The starting design is an 89-residue minibinder against an oxidoreductase from Ruegeria.

Target sequence: MNLRNALTIVATFAVMCFSSAYAQNSIPLTVVLVGGEQKELSLEVLDSLDQVSFSTSTIWTDGIHQFSGVPISSLIQHLNADGELLKLYALNDYSVEMPVAELEEEVPIIATRIDGATMSVREKGPYWIMFPFDDSPDYQTESNYARSVWQLKRIDLLE

Starting design: MKQEFFRIMLKLFFEFVAELEKYTDDEGHAKVLEEFIPKFAQAYIDEVADNPDLTEEEKEDAARMIGFVIKQAVLQVSFELRLRREERQ

Here is the predicted structure of the unmutated complex.
Amino acid sequence: MNLRNALTIVATFAVMCFSSAYAQNSIPLTVVLVGGEQKELSLEVLDSLDQVSFSTSTIWTDGIHQFSGVPISSLIQHLNADGELLKLYALNDYSVEMPVAELEEEVPIIATRIDGATMSVREKGPYWIMFPFDDSPDYQTESNYARSVWQLKRIDLLE
Amino acid sequence: MKQEFFRIMLKLFFEFVAELEKYTDDEGHAKVLEEFIPKFAQAYIDEVADNPDLTEEEKEDAARMIGFVIKQAVLQVSFELRLRREERQ
Repeated sequence: MNLRNALTIVATFAVMCFSSAYAQNSIPLTVVLVGGEQKELSLEVLDSLDQVSFSTSTIWTDGIHQFSGVPISSLIQHLNADGELLKLYALNDYSVEMPVAELEEEVPIIATRIDGATMSVREKGPYWIMFPFDDSPDYQTESNYARSVWQLKRIDLLE
Repeated sequence: MKQEFFRIMLKLFFEFVAELEKYTDDEGHAKVLEEFIPKFAQAYIDEVADNPDLTEEEKEDAARMIGFVIKQAVLQVSFELRLRREERQ
């Protein structure tokens, strides 16, 4: 009984550790703080933060989809980060700036899932900056479309 | 900016990307640009240029939107071609 219980506990722990390693198969998101310190955030870490969900259509997708993820404002608060300007970088070498002052409590988000599923790089993942475009015409601007960075790899916080 | 203009931008973006993907060289991409620039310009003329409901700033935003859509299509095709080359190595 004691040996069988010990083997069961060890096997359960090994499965959970192995499952956690397998669940962490996406590229981490890099955040560079004012002063140059880098933070690499796994999907597991992002999933542990505040989550926001909304449904919207976009100029990049067909139909209405539910996007879910972490508000950028929540990420900045979690990191206790300074800075007045965000610079957002995609895998395709695209970049764009967004003032921190333009962040809302729940807008935009770093989407980690569309319709409940994670996204591969070929699906424009693993991270996609998303605005709730259908909630208001005020979101439907060139600036916000330019800031809806798919295949997001890095966020720099700048003075 | 008008919802119809955005719908046209979506349609043109996907068509433009699909056509760009047929070529791997600058000459082919330039040929596709020559085909699509008039289509983007016509969308601006039809929905934006003389629209009395748009301010001058909104008309400028629509023109910048065209530039953004073209830039994104070219960057994404270049990225996709790099991924294909890396998969072959």

The binder lays helices 1 and 3 across a site made mostly of loops. On helix 1, F6, L10, F13 and F14 cover a hydrophobic patch formed by the target's I59, W60 and Y145. Helix 3 joins this patch through M65 and F68, passes the target's Y94 and W150, and ends with F79 and several charged residues near the target's N92 and R122. All structures and binding outcomes here are computational predictions, and none has been measured.

## F6L/M65L

With F6L/M65L, predicted affinity increases greatly. L6 keeps the phenylalanine's contact with target Y145 and also reaches target I59, while L65 stays against target E142 and Y145 but leaves I59. Compact leucines may fit this patch better, although neither mutation can be credited separately. Both are carried forward.

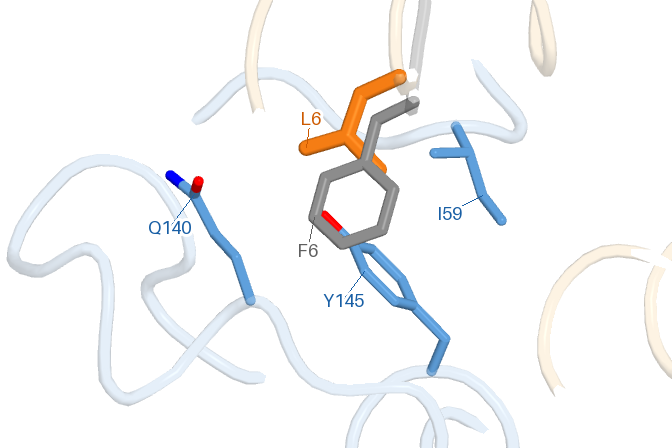
F6L beside target I59, Q140 and Y145, with the old side chain in gray, the new one in orange and target residues in blue. Only one of the repeated predictions is pictured each time, with dashes for its possible hydrogen bonds; the text goes by what most predictions agree on, which may be fewer bonds.

## F79V

F79V is predicted to be very harmful relative to the best design so far. The phenylalanine rests against target L91, N92, V121 and Q151, whereas valine only grazes N92 and Q151. The binder shifts, and its L75 moves from target Y94 to N92. Valine is probably too small to fill the space, and F79 stays.

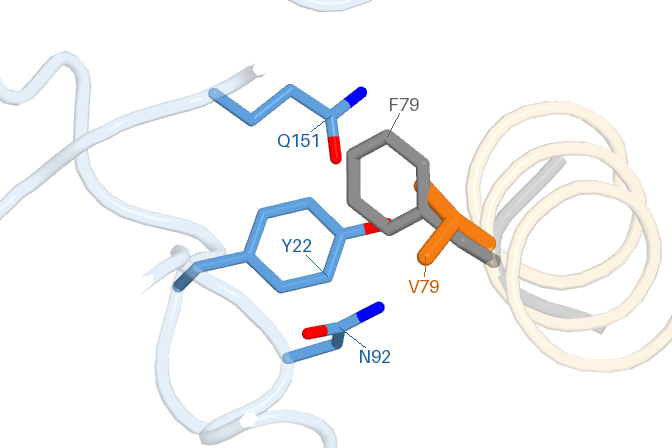
F79V with target Y22, N92 and Q151, the old binder overlaid on the new pose.

## F79H

The calculation strongly disfavors F79H. The variant cannot be placed reliably on the target, so its contacts are unknown. Histidine keeps a ring but is smaller and more polar, which, taken with the valine result, suggests that the site needs both bulk and hydrophobicity.

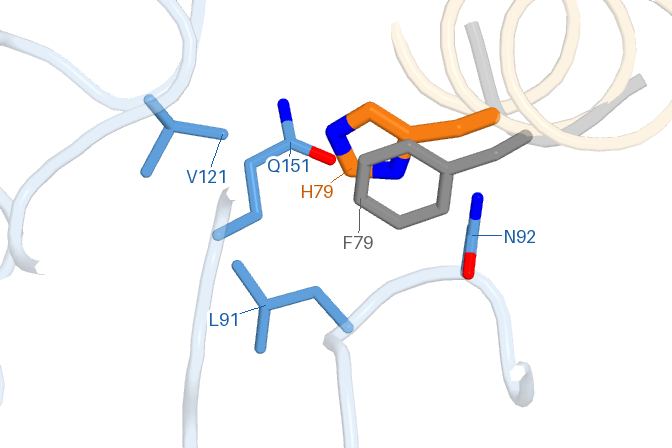
F79H overlaid on the earlier design's pose, with target L91, N92, V121 and Q151.

## R82V

R82V makes the modelled interaction much weaker. The arginine forms a salt bridge with target D93, while the short, uncharged valine finds no lasting partner. Binder Q72 and Q76 also lose their hydrogen bonds to target N92, so the bridge may help hold helix 3 against this loop. R82 is retained.

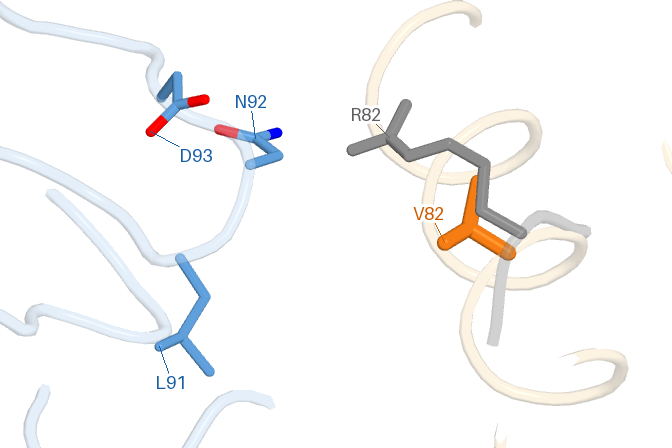
R82V near target L91, N92 and D93.

## L10M/Q72V

The variant L10M/Q72V is far inferior by the score and is dropped. L10 touches target I59, W60 and T61, but methionine reaches only I59. Q72 hydrogen-bonds to target N92 and lies against Y94 and W150, while valine merely brushes N92. Both positions lose contact, and either could be responsible.

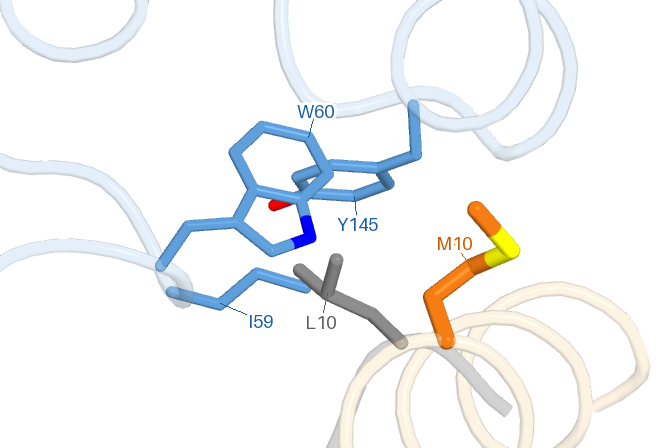
L10M with target I59, W60 and Y145, the old binder overlaid on the new pose.

## Q76E

With Q76E, predicted affinity decreases sharply. The glutamine hydrogen-bonds to target N92, W150 and Q151, and glutamate trades this network for a salt bridge with target K124. An amide can both donate and accept hydrogen bonds, whereas a carboxylate only accepts them and is costly to strip of water. That may be why the trade is poor, and Q76 stays.

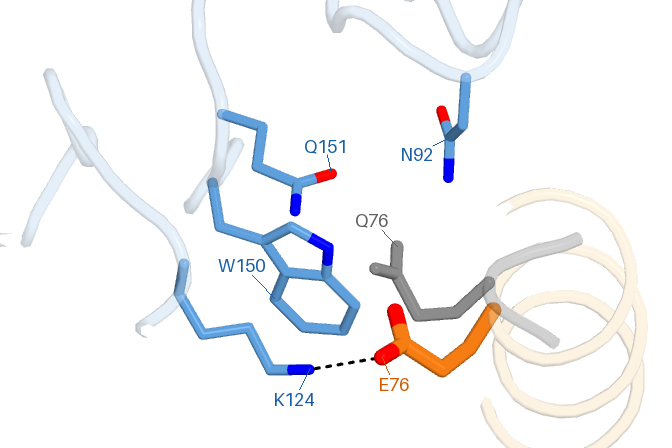
Q76E among target N92, K124, W150 and Q151.

## D61S

D61S is heavily disfavored by the calculation. Binder D61 sits close to the like charge of target E142, but it also hydrogen-bonds to that residue's backbone and nestles against target T141 and E142. Serine hardly reaches E142. The aspartate's contacts appear to outweigh any repulsion, and it is kept.

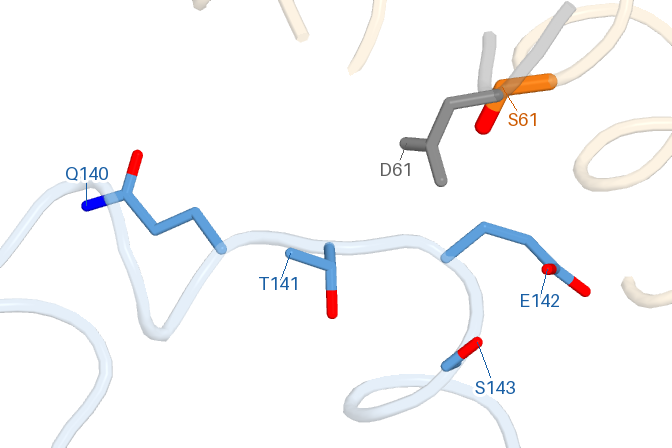
D61S beside target Q140, T141, E142 and S143.

## R64F

R64F is predicted to be very harmful. The arginine lies along target E142 and forms a salt bridge with it, while the phenylalanine variant has no dependable binding pose. Replacing an acid's charge partner with a nonpolar ring is a plausible cause.

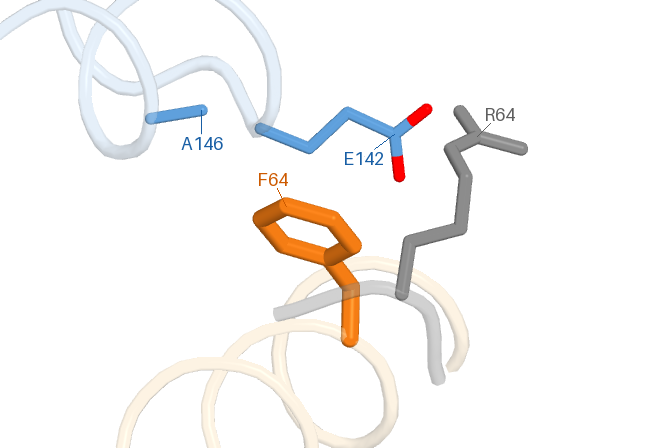
R64F with target E142 and A146.

## R64Y/F79L

Under R64Y/F79L, the modelled interaction gets far weaker. The variant removes both the charge partner of target E142 and the ring against target L91 and V121, and its placement is too uncertain to read new contacts. This agrees with the earlier variants at both positions without showing which mutation costs more. The best design so far remains F6L/M65L.

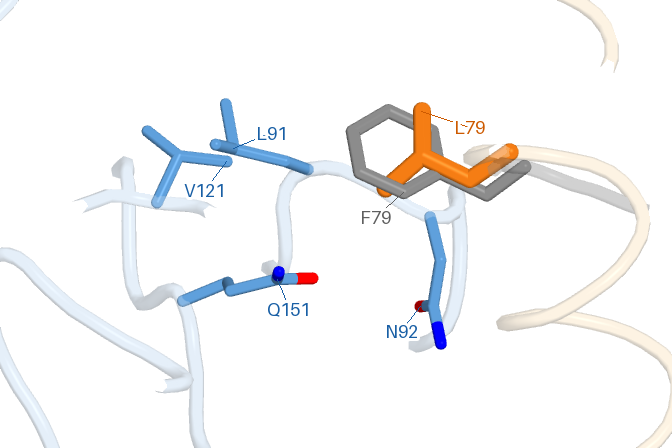
F79L with target L91, N92, V121 and Q151, the variant overlaid on the earlier design's pose.

## L10K

L10K is predicted to be very helpful. Lysine gives up the leucine's packing against target W60 and T61, keeps I59, and adds a hydrogen bond to the T61 backbone. Its hydrocarbon stem and polar tip seem to suit the edge of the hydrophobic patch.

Neighboring changes may contribute. Binder Q3 gains a hydrogen bond to target Q140, and binder F13 and F14 reach target I59 and T61, respectively, although binder L6 and Q72 lose some contact. L10K joins the best design so far.

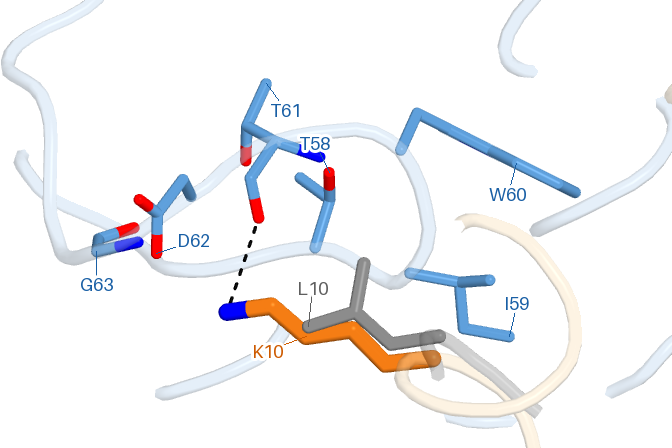
L10K along the target loop from T58 to G63.

## F68L

F68L is favored by the calculation. Like phenylalanine, leucine touches target W60, Y145 and A146, but it exchanges Y94 for E142. Binder Q72 regains its contact with target Y94, so the smaller side chain may let its neighbors settle more closely. The mutation is carried forward.

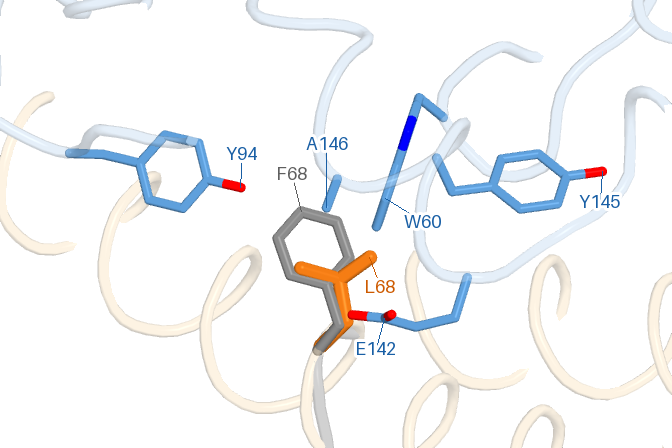
F68L amid target W60, Y94, E142, Y145 and A146.

## Q72R

Q72R leaves predicted affinity about the same. Arginine still lies against target W60, Y94 and W150, but hydrogen-bonds to the backbone of target Y145 and S148 in place of Y94. Farther along, binder E80 loses its salt bridge with target R122. Gains and losses may cancel, and Q72 stays.

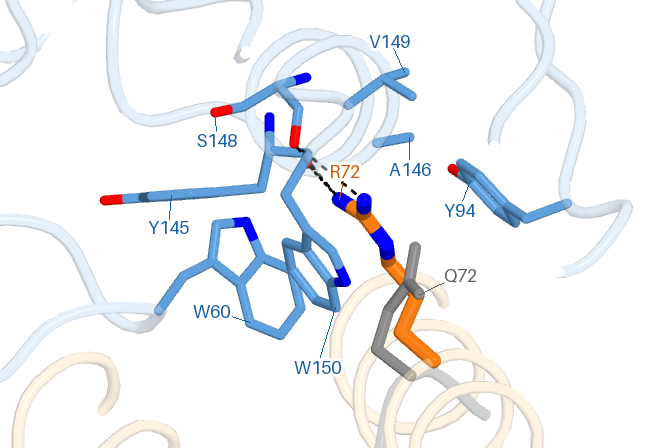
Q72R with target residues including W60, Y94, Y145, S148 and W150.

## R84E

R84E is predicted to be harmless, with no clear benefit. Either side chain only skims target R122, which probably explains why reversing the charge matters little. The salt bridge from binder E80 to R122 is again lost without evident cost. The mutation is not kept.

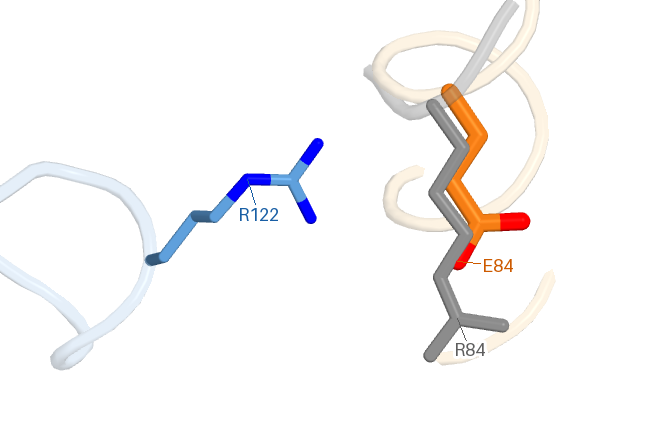
R84E near target R122.

## K10R/L75F

K10R/L75F is roughly level by the score with the best design so far. Arginine keeps the contact with target I59 but lacks the lysine's hydrogen bond to the T61 backbone. F75 keeps the leucine's contact with target Y94 and adds N92, while binder L68 and V69 come away from target W60. The mutations could be individually neutral or could offset each other, and neither is adopted.

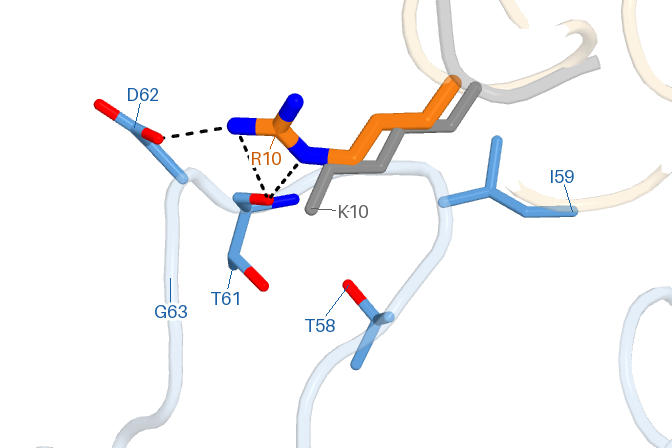
K10R beside target T58, I59, T61, D62 and G63.

## K71Y

With K71Y, the modelled interaction is essentially unchanged. Lysine and tyrosine both lean on target Y94, and the ring finds no new partner. The lysine's stem apparently serves as well, so K71 remains.

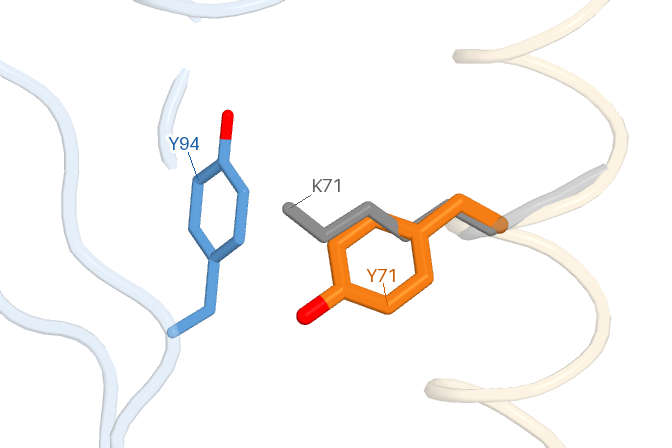
K71Y next to target Y94.

## The resulting design

The best design overall carries F6L/L10K/M65L/F68L. Its interface is confidently predicted, and it is far superior to the starting design by the score.

Final sequence: MKQEFLRIMKKLFFEFVAELEKYTDDEGHAKVLEEFIPKFAQAYIDEVADNPDLTEEEKEDAARLIGLVIKQAVLQVSFELRLRREERQ

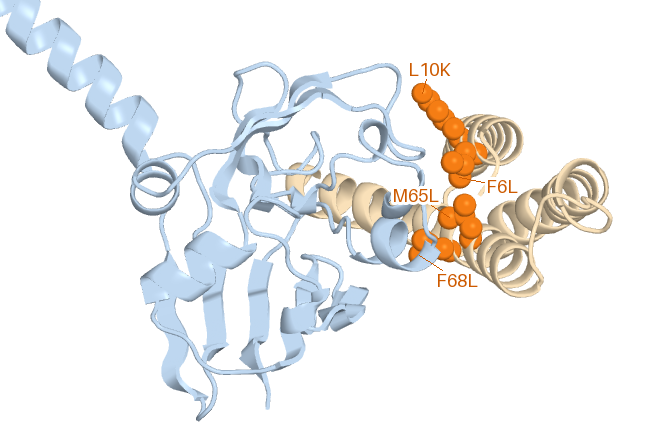
The final complex, with the target in pale blue, the binder in pale orange and the side chains that differ from the start as orange spheres.

## What this target wants

The predictions favor hydrophobic cover over target I59, W60 and Y145, supplied by leucines at binder positions 6, 65 and 68 alongside F13 and F14. At the edge of this patch, they favor a lysine at position 10 that reaches the backbone of target T61.

Along helix 3, they favor aspartate at 61 and arginine at 64 facing target E142, a neutral hydrogen-bonding glutamine at 76, and phenylalanine at 79 against target L91, N92, V121 and Q151. Arginine is also preferred to valine at 82, although its salt bridge with target D93 does not appear in the final model. There is more latitude at binder position 71 (lysine or tyrosine), 72 (glutamine or arginine) and 84 (arginine or glutamate).

The calculation argues against a smaller or more polar residue at 79, an aromatic at 64, an acid at 76, and shortening the charged side chains at 61 and 82 to small neutral ones.